The target is an NlpC/P60 domain-containing protein from Kytococcus.

Target sequence: MPAVATRRSVLTGTAAAAVGAAAVTVGGATGASALTRTSRRNIYRTARTQEGKPYVYGANGPSAYDCSGLVQWAYKRHGITLPRSAATQYRRAKAISRRNATLGDMLFVGNYNHASHVGFYVPWNGRNYIFHAPRPGRRVVCDRIWTWRYTTRRFY

Starting minibinder sequence: QDEYVDPGDLPMKGGEVNPEFAKKYPELARAIQEDYAKMPSDEDMRNNPEYRRVMRRFERYLREEDQ

The two are predicted to dock like this:
Amino acid sequence: MPAVATRRSVLTGTAAAAVGAAAVTVGGATGASALTRTSRRNIYRTARTQEGKPYVYGANGPSAYDCSGLVQWAYKRHGITLPRSAATQYRRAKAISRRNATLGDMLFVGNYNHASHVGFYVPWNGRNYIFHAPRPGRRVVCDRIWTWRYTTRRFY
Amino acid sequence: QDEYVDPGDLPMKGGEVNPEFAKKYPELARAIQEDYAKMPSDEDMRNNPEYRRVMRRFERYLREEDQ
């Protein structure tokens, strides 16, 4: 038996504490409530499974979404309940500079106190994209960001 | 946990700028509306060869990330 007793008896508990890497040492949180870079990327990947589904105002899945409904739906799949509107999601998230934002962070369109739109921040090859449910008549899609009036924020 | 937000303070309703918000904050509503109108349509993306080319490479990259 490879050092299984050490790993399974003690290190399994330690591994559970280490699941969130640096984030899991944050008050001993376990499961989906502990957000790490990896968990945010996985939530983004969950959202991507919804690509092509229609935009419907007020919808939060699984058949259709509005902008904040897509984000809410994806986070809920990972055990995290987010507020329903883009404005309240904005307030729930914490500011992060565009320089420090990474794949799966949030991109909010609009001014600081009146965010009108939200999606997943997708930086690639020197350009900034948003994966989102964009507007009536469109579907869940990855767009190149079309405005300079956006902020990047992170859920914790 | 949702905090209460006065419906007139929500910028968007029904996928459009909220009329109650526009009444309360007309200059901000106009700015949001102008910005929102610049969002590309699906047709804009289909009709721009450079955009299509970049997006194809990007989507391939995303698929490879997902394995």

All structures and binding effects here are computed rather than measured, so they may be mistaken.

We begin with Y36D/M45R, and per the model, binding moves neither up nor down from the starting design, our baseline. That design has no reliable pose to compare with. In the variant, binder Asp36 in helix 2 forms a salt bridge with target Arg135. Binder Arg45 in helix 3 pairs with target Asp143 but also sits near target Arg138, so repulsion may offset attraction. Neither mutation is kept.

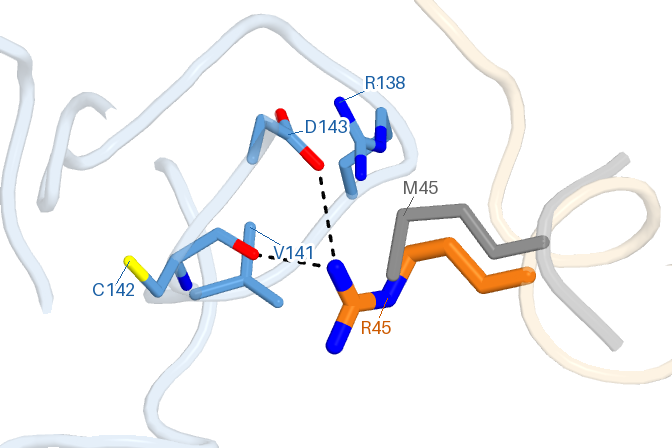
M45R is shown with the old side chain in gray, the new one in orange, and target Arg138, Val141, Cys142 and Asp143 in blue. These views use one predicted model apiece and draw its polar contacts as dashes; the discussion ignores those that don't recur across predictions.

According to the prediction, D2W/M55W makes the binder no better or worse at holding the target. These mutations put large aromatic rings in its N-terminal loop and helix 4. The pose remains uncertain, leaving no contacts to interpret, and the baseline stands.

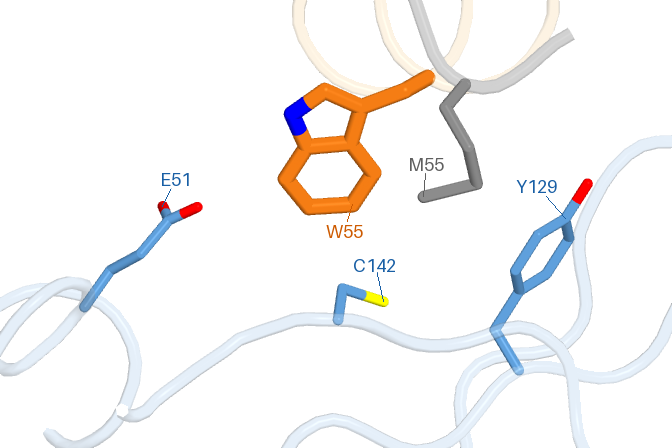
M55W appears with target Glu51, Tyr129 and Cys142.

With F21D/M39W, the predicted interaction suffers. The binder trades a ring for a charge in helix 1 and gains bulk in the loop after helix 2. Neither design docks convincingly, so contacts cannot explain the decline, and we drop the pair.

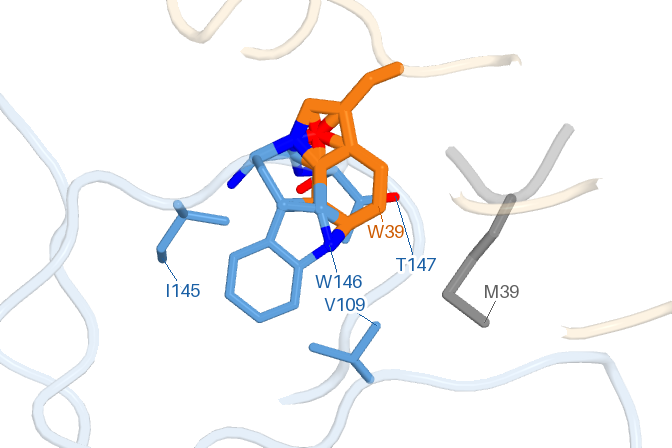
M39W is drawn with target Val109, Ile145, Trp146 and Thr147, with the old binder overlaid on the new pose.

After A31E/S41T, modelled binding moves upward. We now have a credible pose: binder Glu31 in helix 2 rests against target Arg149, while binder Thr41, in a loop, only grazes target Arg135 and Arg138. An acid beside an arginine is plausibly helpful, though the mutations arrive together and share the credit. This becomes the baseline.

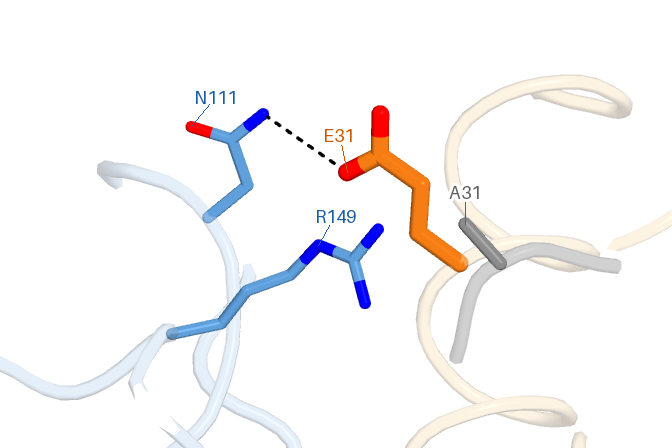
A31E is shown with target Asn111 and Arg149.

V5L, the prediction says, leaves the binder's hold about the same. In the binder's N-terminal loop, Val5 lies against target Thr88, and the longer leucine also reaches target Arg91. That extra contact brings no evident advantage, so valine stays.

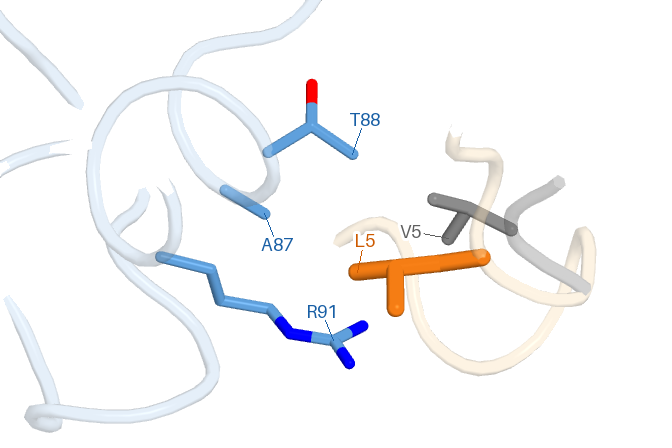
V5L appears beside target Ala87, Thr88 and Arg91.

For D35E/M39F, the computed interaction suffers badly. In the baseline, binder Asp35 in helix 2 makes a backbone hydrogen bond with target Trp146, a hydrogen bond with Thr147 and a salt bridge with Arg149. Binder Met39 nestles against target Pro134, Arg135 and Trp146. The variant loses its reliable pose. A longer acid or a rigid ring might fit poorly here, but we cannot separate the two, and both are discarded.

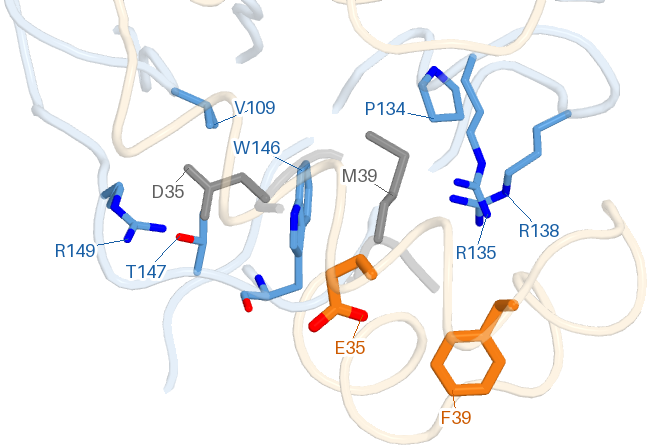
D35E/M39F is overlaid on the earlier pose, with target Pro134, Arg135, Trp146, Thr147 and Arg149.

Per the model, Y36M/T41S moves binding neither up nor down. At binder position 36, methionine keeps the backbone hydrogen bond to target Arg135, while its packing shifts from that residue to target His117. Binder position 41 remains peripheral. Tolerating the return to serine hints that Glu31 matters more in the earlier pair, although Y36M clouds the comparison. The baseline is unchanged.

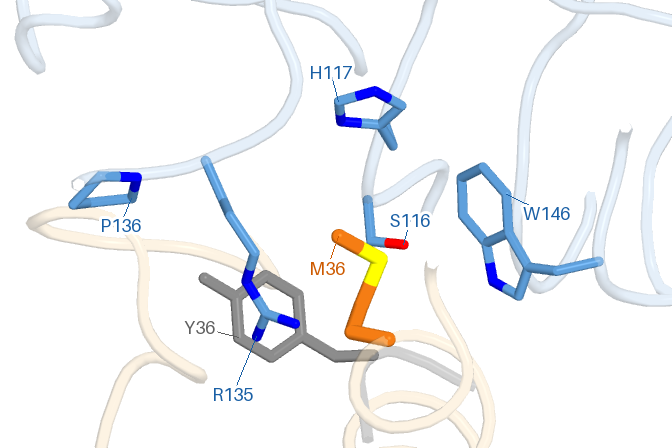
Y36M is shown among target Ser116, His117, Arg135, Pro136 and Trp146.

According to the prediction, D42N/D66A makes the binder worse at holding the target. Binder Asp42 in helix 3 pairs with target Arg138, and binder Asp66 in helix 4 with target Arg45 and Arg48. With both acids neutralized, the pose becomes uncertain, suggesting that at least one of these charges matters. We keep both aspartates.

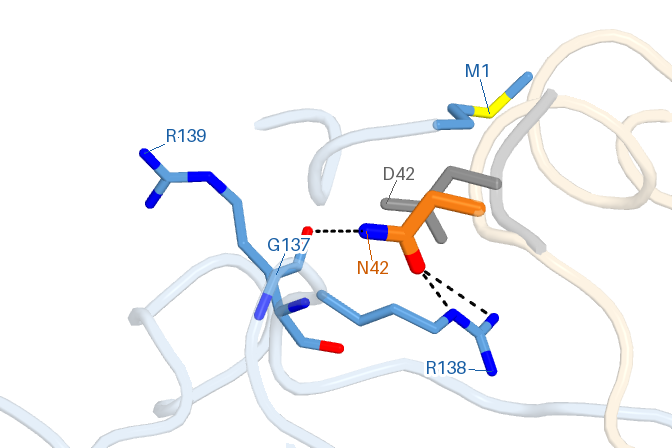
D42N appears with target Gly137, Arg138 and Arg139.

The interaction between the target and the D35I variant is predicted to suffer greatly. Isoleucine cannot reproduce the aspartate's polar side-chain contacts around target Thr147 and Arg149, and it branches close to the backbone, which can be awkward in a helix. No dependable pose remains to tell us whether chemistry or shape is responsible. Binder Asp35 stays.

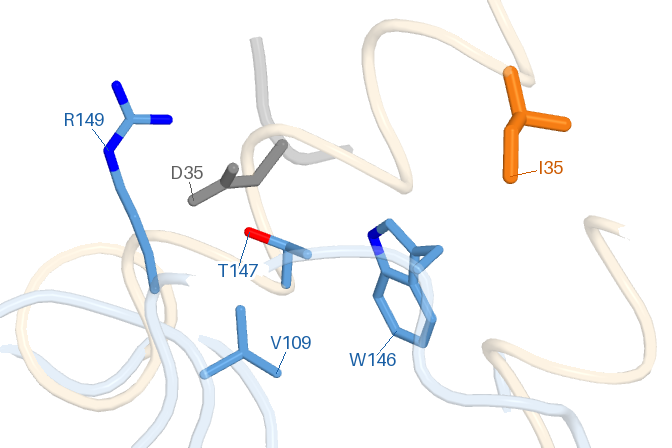
D35I is laid onto the earlier pose beside target Val109, Trp146, Thr147 and Arg149.

After R57E/F58L, both in helix 4, computed binding rises. Binder Arg57 simply leans on target Trp124, whereas glutamate keeps that contact and hydrogen-bonds to target Trp124 and Asn125. Binder Leu58 also stays against Trp124, exchanging the phenylalanine's contacts with target Val122 and Cys142 for Tyr44 and Leu103. Nearby, binder Tyr61 gains a hydrogen bond to target Arg41. New bonds, repacking or both could account for the gain, and we carry the pair forward.

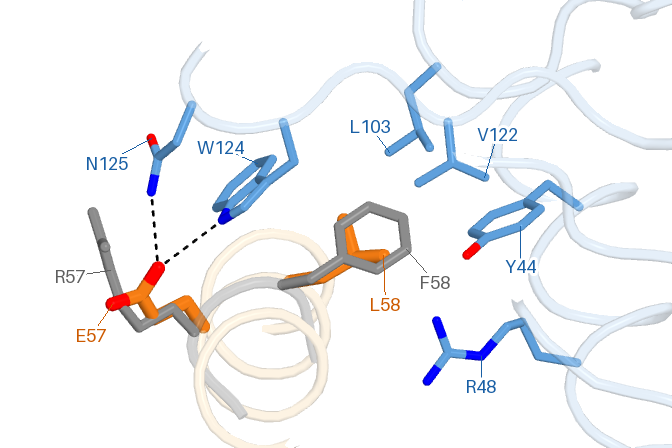
R57E/F58L is shown with target Tyr44, Leu103, Val122, Trp124 and Asn125, with the old binder overlaid on the new pose.

N48D is predicted to give the binder a better hold. In the loop before helix 4, binder Asn48 only brushes target Arg144, while aspartate forms a salt bridge with it. The side chains are nearly the same size, so charge is the likely cause. Other contacts shift too: binder Tyr51 and Met55 settle against target Tyr129, and binder Tyr61 lets go of target Arg41. Asp48 joins the baseline.

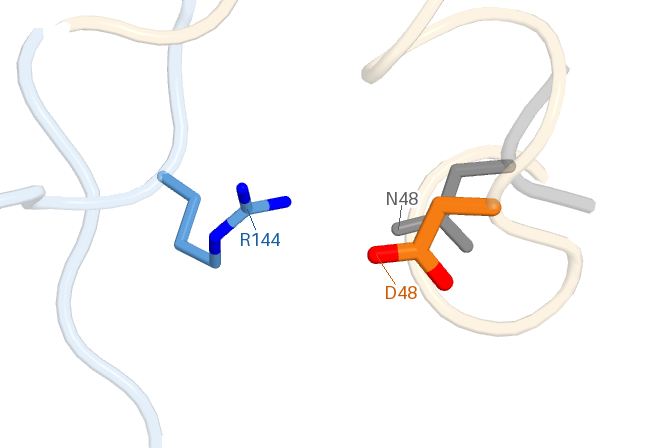
N48D is drawn with target Arg144.

With M39S/D66L, the modelled interaction suffers. Binder Ser39 hydrogen-bonds to target Arg135 and still touches Trp146, but gives up the methionine's packing against target His132, Pro134 and Arg135. Binder Leu66 lies against target Arg41 and Arg45, without the aspartate's salt bridge to Arg45. Either loss could be costly, and neither mutation is kept.

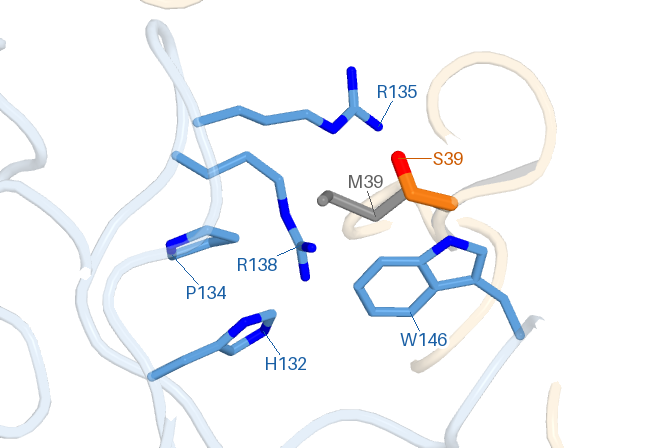
M39S appears among target His132, Pro134, Arg135, Arg138 and Trp146.

Per the model, binding after V5N/G15E falls below the baseline. Binder Asn5 loses the valine's contact with target Thr88 and finds no lasting partner. Binder Gly15, also in a loop, skims target Tyr55, Tyr57 and Pro136, and glutamate there presses against the proline without gaining a salt bridge. Lost packing, an unpaired charge or reduced loop flexibility might be responsible. We set the pair aside.

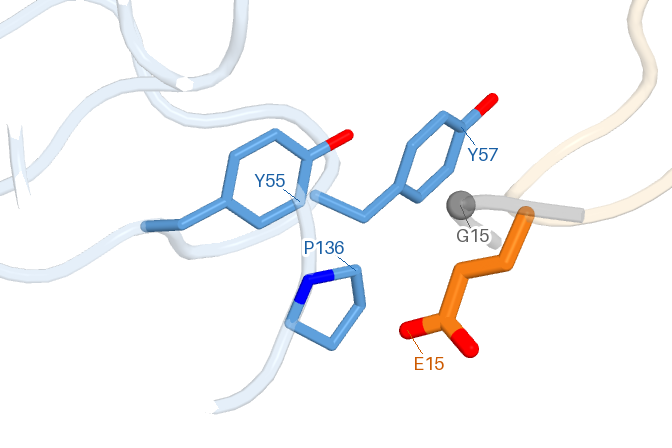
G15E is shown with target Tyr55, Tyr57 and Pro136.

According to the prediction, D35L makes the binder no better or worse at holding on. Leucine retains the backbone hydrogen bond to target Trp146, loses the hydrogen bond to Thr147, and lies against Thr147 and Arg149. So this baseline does not seem to need a charge at binder position 35. The contrast with isoleucine suggests that shape matters, although that mutation comes on an earlier baseline. We retain aspartate.

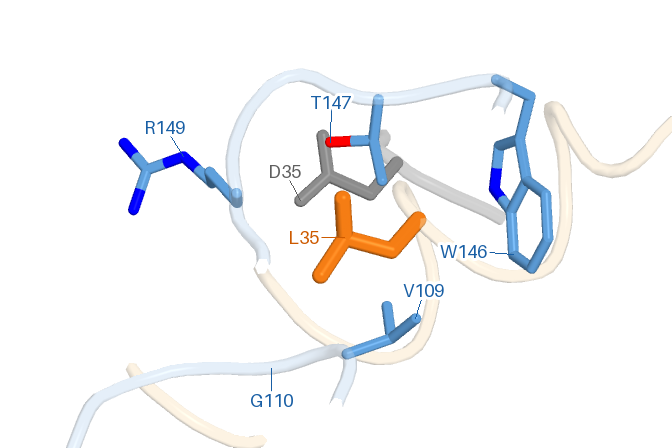
D35L appears with target Val109, Gly110, Trp146, Thr147 and Arg149.

For V54D/E65Q, both in helix 4, the predicted interaction benefits. Binder Asp54 preserves the valine's packing against target Trp124 and Tyr129, adding hydrogen bonds to Asn125 and Tyr129 and a salt bridge with Arg127. Binder Gln65 still touches target Arg41 but loses the glutamate's salt bridge. The new bonds offer a plausible explanation, though neither mutation is tested alone. Both enter the baseline.

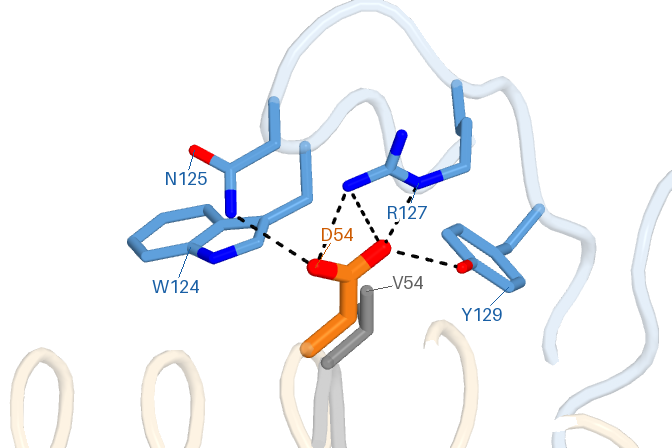
V54D is drawn with target Trp124, Asn125, Arg127 and Tyr129.

After Y51R/E57M, modelled binding stays about level. Like the tyrosine it replaces in helix 4, binder Arg51 contacts target Tyr129 and hydrogen-bonds to the backbone of Cys142, though it no longer packs against that cysteine. Binder Met57 stays on target Trp124 without the glutamate's hydrogen bonds, which may therefore be dispensable or compensated for. The baseline stands.

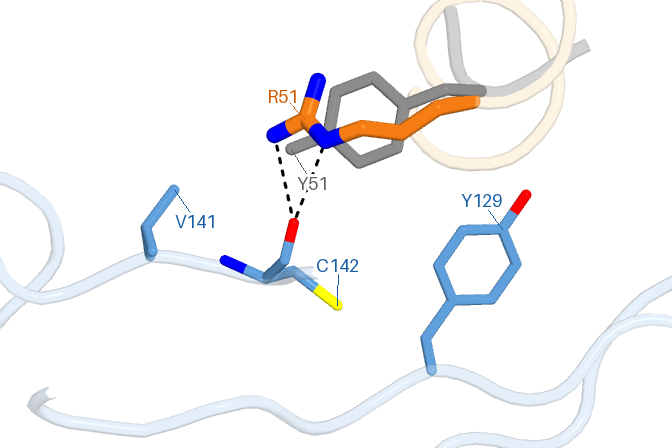
Y51R is shown with target Tyr129, Val141 and Cys142.

The best design overall carries A31E/S41T/N48D/V54D/R57E/F58L/E65Q. It has a confidently modelled interface and is predicted to bind far better than the starting design.

Its sequence: QDEYVDPGDLPMKGGEVNPEFAKKYPELAREIQEDYAKMPTDEDMRNDPEYRRDMRELERYLREQDQ

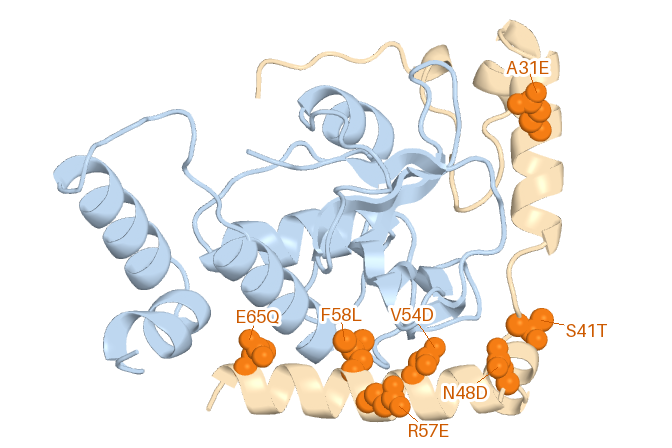
The whole final complex shows the target in pale blue and the binder in pale orange, with side chains that differ from the start as orange spheres.

So what does this target want? The predictions favor acids facing its many arginines. The cleanest evidence is binder Asp48 opposite target Arg144. Paired mutations also support binder Glu31, Asp42, Asp54 and Asp66, opposite target Arg149, Arg138, Arg127 and Arg45, respectively.

Between these charges, the predictions favor well-fitted packing. Binder Met39 supplies a flexible, nonpolar side chain against target Pro134, Arg135 and Trp146. Binder positions 51, 54, 55, 57 and 58 cover target Trp124 and Tyr129, combining nonpolar contact, as from Leu58, with hydrogen bonding, as from Asp54. Binder position 35 accepts aspartate or leucine, and positions 36, 51 and 57 appear to allow some variety.

The clearest thing to avoid, by these predictions, is isoleucine at binder position 35. With less certainty, since the mutations come in pairs, they also discourage glutamate at 35, aromatic rings or serine at 39, neutralizing both 42 and 66, and combining asparagine at 5 with glutamate at 15.